# Mutating a minibinder against a Veillonellaceae NUDIX hydrolase

The target was a NUDIX-family hydrolase from Veillonellaceae.

Target sequence: MVQAGDTTIDLSVKAMIFFEGKLLLLQKNDGEKVHHWEFPGGGLRRGENFLAALKREVAEETGLHINVDGIAGTWQYKKRNGQLLNGLIFMATTDKNDVCVSREHLTYAWVKPGELYRYPIHRSLHYALEQMKTWKAETADLLKIFVTAPHEVANE

Starting binder: MSDYKGFTLLRAFKFKDDDGDEVIVRSYKDGDDMLIVRDFKDYVIEYKIRPGDGDVEVTIRPK

Backbone model:
């Protein structure tokens, strides 16, 4: 939670998790007649950094371990209760596609990016998806930022 | 738009939020450092990413 004047903003993270060219979607368990699909993710805890929050939320919601490859975009959402969420969408990969959804989700799907239109994607992600189409070159640069982390170089 | 000394603007993306207000997202680079600035009606969010830090530095300020 961060303040901007009288406005309270909650920080959050989302992951675009890839396995063999397919992207992970989770179907929300939100009591609506149409259950929208979203990327795994959630809010930062007090004192938690972005990458730690991302890995924690992904493990909790899916049981997956991920390698974070870069920043794919930004996103925002205003909940019905007025809560303002702002954050980053990360690109990530996983070595296994065995998903065990938490009670927050009904099911999951591994979806080719070109077939995302077949799923009722949560509205908060529509602008982020358009941003990612615009940022193709910057996505490559963002990946370089994370790939040059010292710990990853040591595993060659 | 604030001046981010040392950073070169790479891209900008503009859209209207659910309230109809314009939001501008700009990405900048300074060497290996990346800055993403989200410019909202009433506030600005700045995400600074430095290689090797393993984290993102966030600054939020009112307009």
């Amino acid at each position: 939670m961060v303040q901007a004047g009288d406005t309270t903003i909650d920080l959050s993270v989302k992951a675009m998790i890839f396995f063999e060219g397919k992207l992970l979607l989770l179907q929300k368990n939100d009591g609506e007649k149409v259950h929208h699909w979203e990327f795994p993710g959630g809010g930062l805890r007090r004192g938690e950094n972005f990458l730690a929050a991302l890995k924690r939320e992904v493990a909790e919601e899916t049981g997956l371990h991920i390698n974070v490859d870069g920043i794919a975009g930004t996103w925002q959402y205003k909940k019905r209760n007025g809560q303002l969420l702002n954050g980053l969408i990360f690109m990530a990969t996983t070595d296994k596609n065995d998903v065990c959804v938490s009670r927050e989700h009904l099911t999951y799907a591994w979806v080719k990016p070109g077939e995302l239109y077949r799923y009722p994607i949560h509205r908060s992600l529509h602008y982020a998806l358009e941003q990612m189409k615009t940022w193709k070159a910057e996505t490559a640069d963002l990946l370089k930022i994370f790939v040059t982390a010292p710990h990853e170089v040591a595993n060659e | 738009m604030s001046d981010y000394k040392g950073f070169t603007l790479l891209r900008a993306f503009k859209f209207k939020d659910d309230d109809g207000d314009e939001v501008i997202v700009r990405s900048y680079k300074d060497g290996d450092d990346m800055l993403i600035v989200r410019d909202f009606k009433d506030y600005v969010i700045e995400y600074k990413i430095r290689p090797g830090d393993g984290d993102v530095e966030v600054t939020i300020r009112p307009k």

All structures and binding outcomes here came from a model, and none was measured.

Design 1. Compared with the starting binder, the first working design, R61->K ranked equally for predicted binding. On the binder's fifth strand, R61 had only grazed target A4, and lysine found no lasting partner. The swap kept the positive charge at a position that seemed to contribute little, and it was not carried forward.

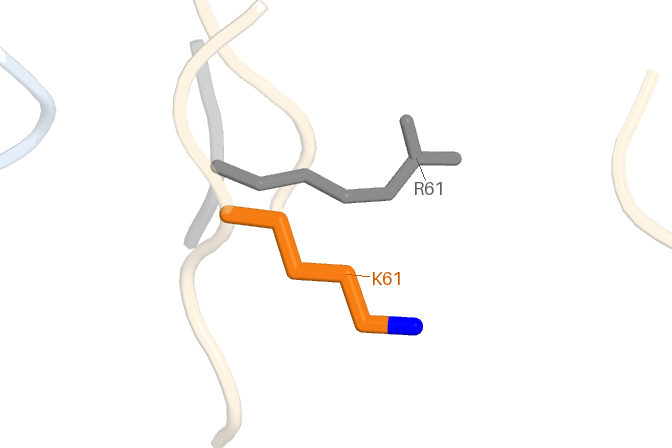
R61->K, with the old side chain in gray and the new one in orange; target residues, blue in these close-ups, are too distant to appear here. In every panel, a dashed line is a polar contact in that particular model; the text follows the consensus of the predictions, so the two can differ.

Design 2. The Y47->I variant was dropped, with far worse predicted binding. From the binder's fourth strand, Y47 had rested against target F50, G87 and L88 and hydrogen-bonded to the backbone of G87. With isoleucine, the model could not place the binder reliably. Isoleucine lacks both the broad ring and the hydroxyl, so either loss, or both, may have mattered.

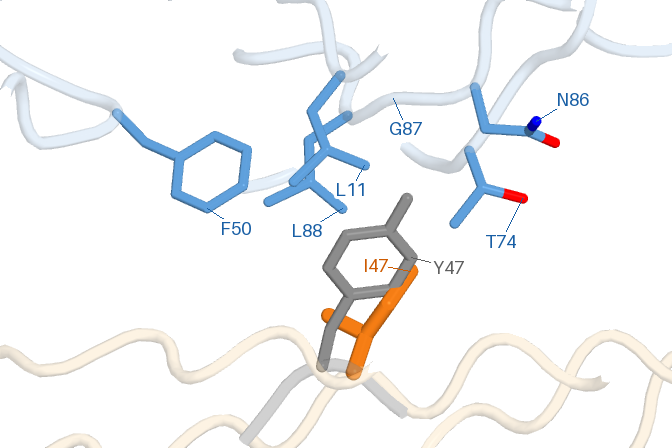
Y47->I, shown with target F50, T74, G87 and L88.

Design 3. After V58->F, predicted affinity matched that of the working design. This fifth-strand valine lay against target L11 and F50, and phenylalanine kept those contacts while reaching target V2. Elsewhere, binder R38 lost its hold on target W75. The hydrophobic patch apparently had room for a ring but offered no net reward, and valine stayed.

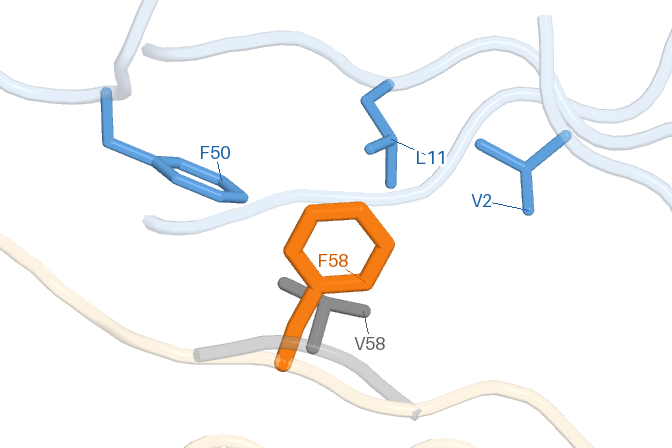
V58->F beside target V2, L11 and F50.

Design 4. Modeled together, F40->L and V58->L appeared to leave binding unaffected. In a binder loop, F40 had leaned on target Q76 and N86, which the smaller leucine only skimmed. Binder L58 met target L11 and F50 just as valine had. The pair was tolerated despite the thinner loop contact, but neither mutation was kept.

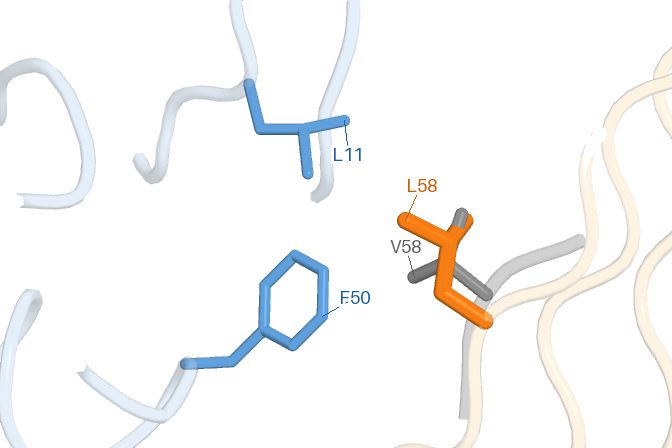
V58->L with target L11 and F50.

Design 5. Predicted affinity after F13->L and I36->V stood below that of the working design. On the binder's first strand, F13 had covered E130, Q131 and T134 of a target helix, whereas leucine reached only Q131. On the third strand, shortening I36 cost its contact with target W135, which binder V25 also lost. Smaller side chains probably covered this helix less well, though the blame could not be assigned to one mutation. Both were discarded.

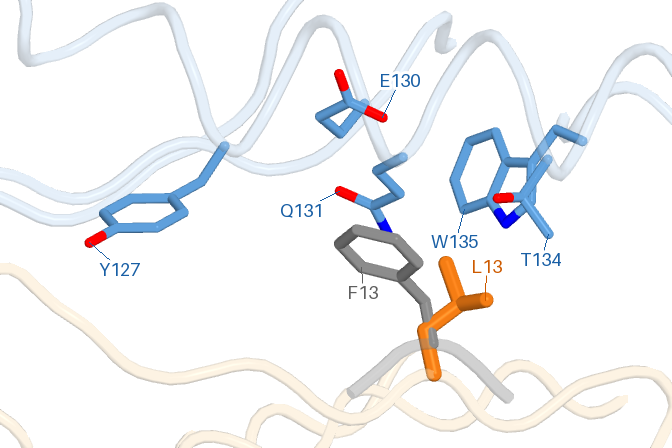
F13->L facing target E130, Q131, T134 and W135.

Design 6. Set against the working design, I60->Y came out level in predicted binding. Near the end of the binder's fifth strand, isoleucine had touched target V2, A4 and I9. Tyrosine kept I9 and exchanged the others for target Q3. The larger side chain seemed to rearrange the contacts without improving them, so it was left behind.

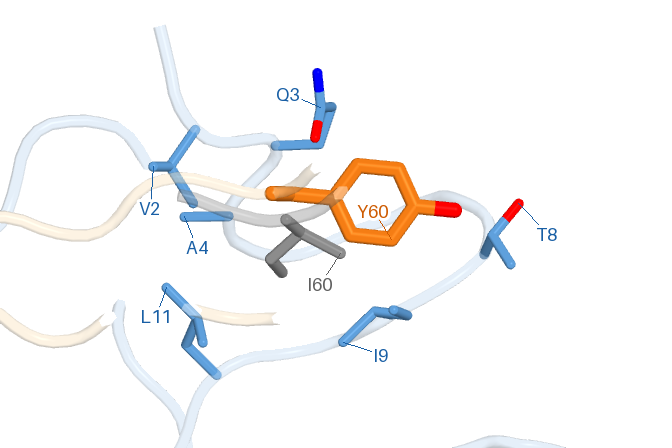
I60->Y among target V2, Q3, A4 and I9.

Design 7. The K16->E variant brought neither gain nor loss in predicted binding. Binder K16, on the first strand, had made a backbone hydrogen bond to target Y127, while glutamate had no persistent contact. Neither that bond nor the positive charge looked essential, and the working design stayed as it was.

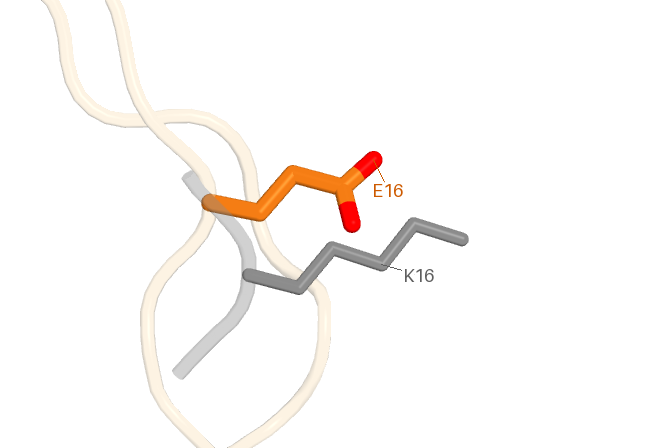
K16->E, with no target residue near enough to be drawn.

Design 8. With I60->V and P62->K, the binder showed a predicted gain in affinity. At the end of its fifth strand, valine kept target V2 and A4 but let go of I9, and lysine only brushed A4, where proline had sat snugly. Farther off, binder V25 picked up target Q131, and binder Y43 formed a hydrogen bond to target T7. The new tail may have let the binder settle differently, but the mutations' shares could not be separated. This became the working design.

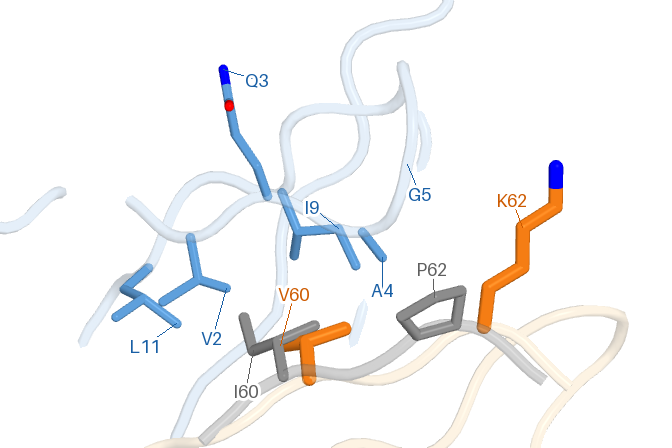
I60->V and P62->K near target V2, A4 and I9.

Design 9. The I49->V mutation appeared to make no difference to modeled binding. This fourth-strand residue had contacted target I71 and I145, and the shorter valine retained only I71. Binder M34 took up the contact with I145, which may have compensated. Isoleucine was retained.

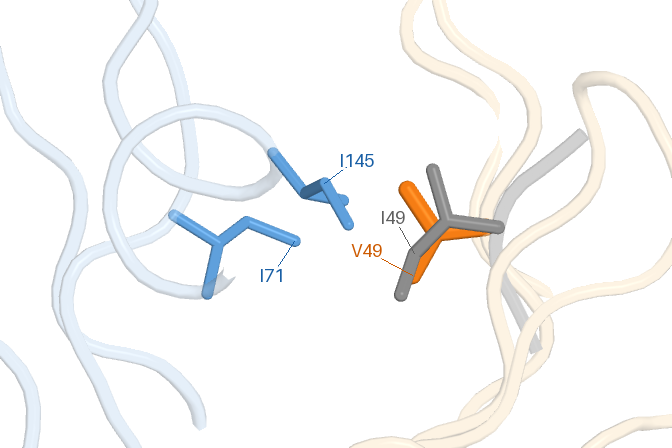
I49->V with target I71 and I145.

Design 10. After A12->S and V58->F, predicted affinity fell below the working design's. Neither alanine nor serine at this first-strand position held on to the target, and binder F58 met the same target V2, L11 and F50 as valine now did. The binder's V25 and Y43 lost their contacts with target Q131 and T7. Since V58->F had been neutral earlier, the serine or the altered background may have been responsible, but the local contacts did not explain the loss. The pair was dropped.

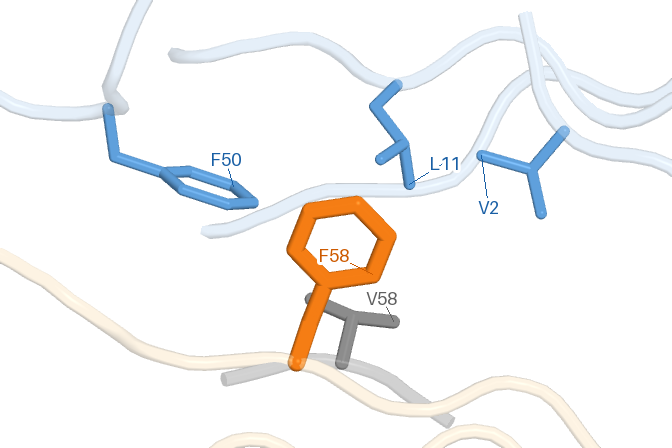
V58->F next to target V2, L11 and F50.

Design 11. Compared with the working design, G54->F ranked higher for predicted binding. Glycine, with no side chain, had hardly touched target N49 and L51 from the binder's fifth strand. Phenylalanine lay across V68, D69 and G70 on a target strand, although binder D55 lost its contacts with target N49 and F50. A flat ring suits the exposed backbone around a glycine such as G70, and covering that surface probably outweighed the losses. The mutation joined the working design.

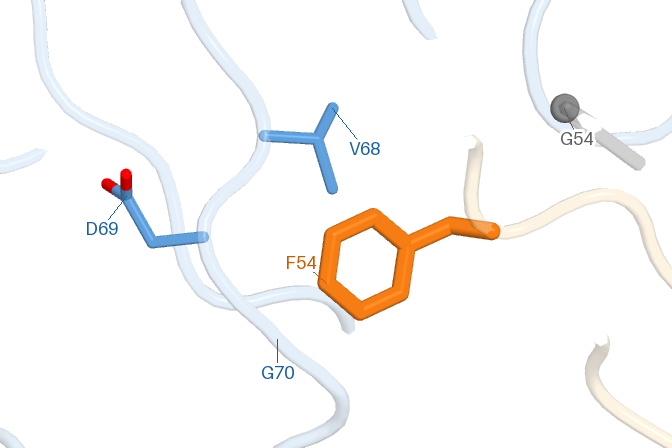
G54->F with target V68, D69 and G70, the old binder overlaid on the new pose.

Design 12. The variant with D53->N and V60->I was predicted to bind neither better nor worse. In a binder loop, residue 53 only skirted target L51, charged or not. Restoring isoleucine at binder position 60 kept target V2 and traded A4 for I9. This hinted that valine alone had not driven the gain in design 8. Neither mutation was adopted.

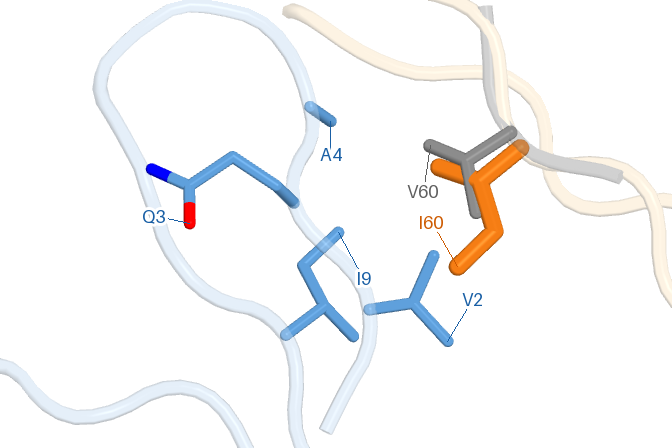
V60->I beside target V2, A4 and I9.

Design 13. After R38->S, the binder gained predicted affinity over the working design. From the binder's third strand, arginine had hydrogen-bonded to target T74 and Q76, while serine merely grazed T74. Binder Y43 moved from target A4 and T7 to L84, and binder R11 and F40 gained contacts with target E138 and N86, respectively. Burying a long, charged side chain is costly, and arginine's hydrogen bonds may not have repaid that cost. Serine was carried forward.

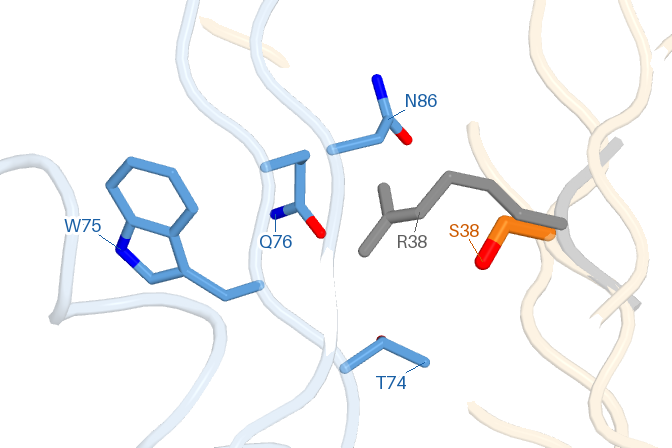
R38->S opposite target T74, W75, Q76 and N86.

Design 14. In the model, V56->L appeared to impair binding severely. Both side chains, on the binder's fifth strand, sat against target F50 and L88, and the only contact lost was between binder I49 and target L88. That hardly explained so large a drop. Leucine is longer and less suited to strands than valine, so crowding or strain was a possible cause. Valine stayed.

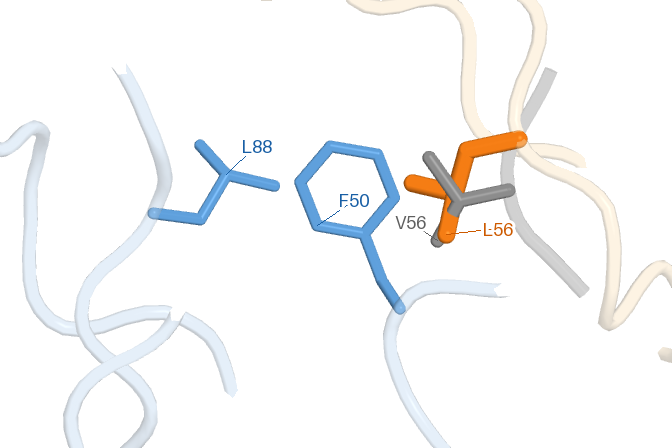
V56->L against target F50 and L88.

Design 15. Predicted affinity after V25->A and V60->E stood far below that of the working design. On the binder's second strand, alanine lost valine's contact with target W135. Binder E60 left the hydrophobic V2, A4 and I9 of the target, instead touching T7 and hydrogen-bonding to T8, and the whole pose shifted. New polar bonds apparently could not replace the hydrophobic packing, though either mutation might have done most of the harm. Both were rejected.

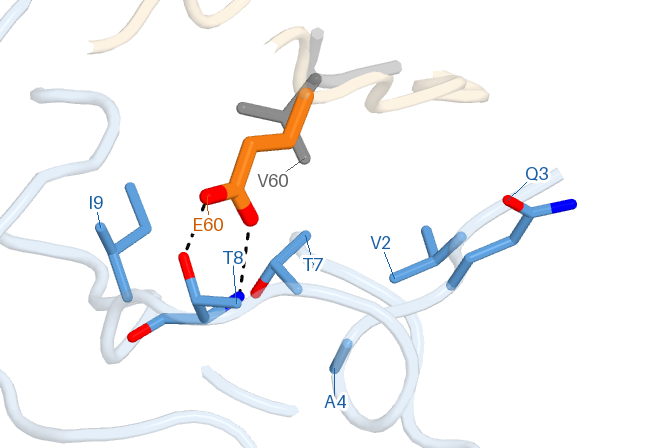
V60->E with target V2, A4, T7, T8 and I9.

Design 16. Set against the working design, L10->Q with F54->W ranked higher for predicted binding. On the binder's first strand, L10 had barely reached target E138, and glutamine made no stable contact. At binder position 54, tryptophan kept phenylalanine's contacts with target V68, D69, G70 and I71 and added a hydrogen bond to the backbone of V68. Its ring NH, which phenylalanine lacks, offered a plausible explanation, but the mutation was never tried alone. Both were kept.

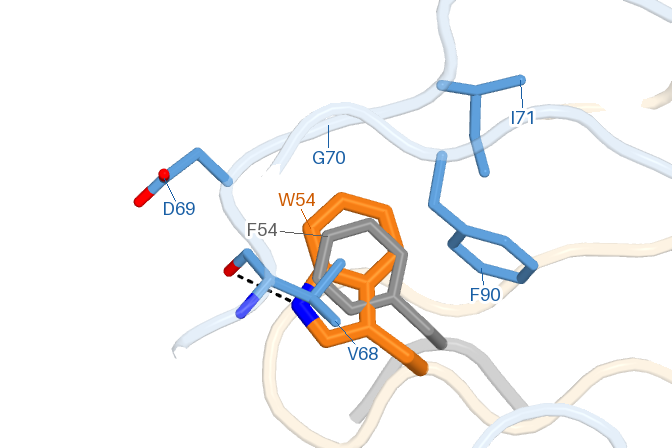
F54->W alongside target V68, D69, G70, I71 and F90.

That last design was the best overall. It carried L10->Q, R38->S, G54->W, I60->V and P62->K, had a confidently modeled interface, and was predicted to bind far better than the starting binder.

Final binder: MSDYKGFTLQRAFKFKDDDGDEVIVRSYKDGDDMLIVSDFKDYVIEYKIRPGDWDVEVTVRKK

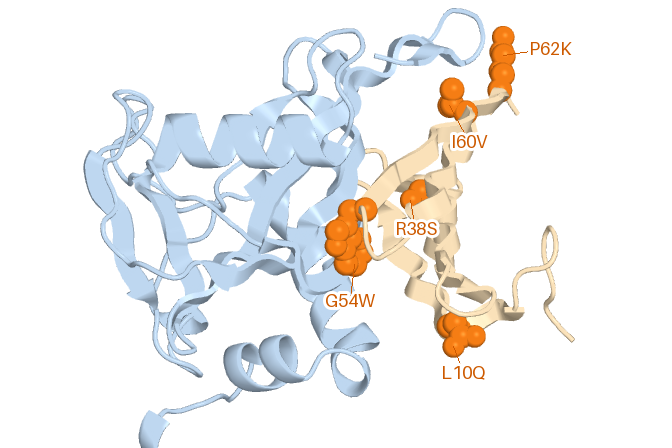
The final complex, with the target in pale blue, the binder in pale orange and the side chains that differ from the start as orange spheres.

For this target, the predictions favored a binder sheet with aromatic side chains at key spots. Binder Y47 supplied a ring against target F50 and L88 and a hydrogen bond to the G87 backbone. Position 54 did best with a large ring over target V68 to I71, ideally, it seemed, one that could donate a hydrogen bond. Binder F13 and V25 covered the target helix around W135, and salt bridges joined binder R11 to target E138 and binder D19 to target K78, though those bridges were never directly tested.

Elsewhere on the binder, the predictions favored valine over leucine at 56 and serine over arginine at 38, facing target T74. Positions 58 and 60, near target L11 and V2, accepted hydrophobic side chains of several sizes, while swaps at 16 and 61 made little difference. They argued against replacing Y47 with isoleucine, shrinking F13 and I36 together, or combining alanine at 25 with a negative charge at 60.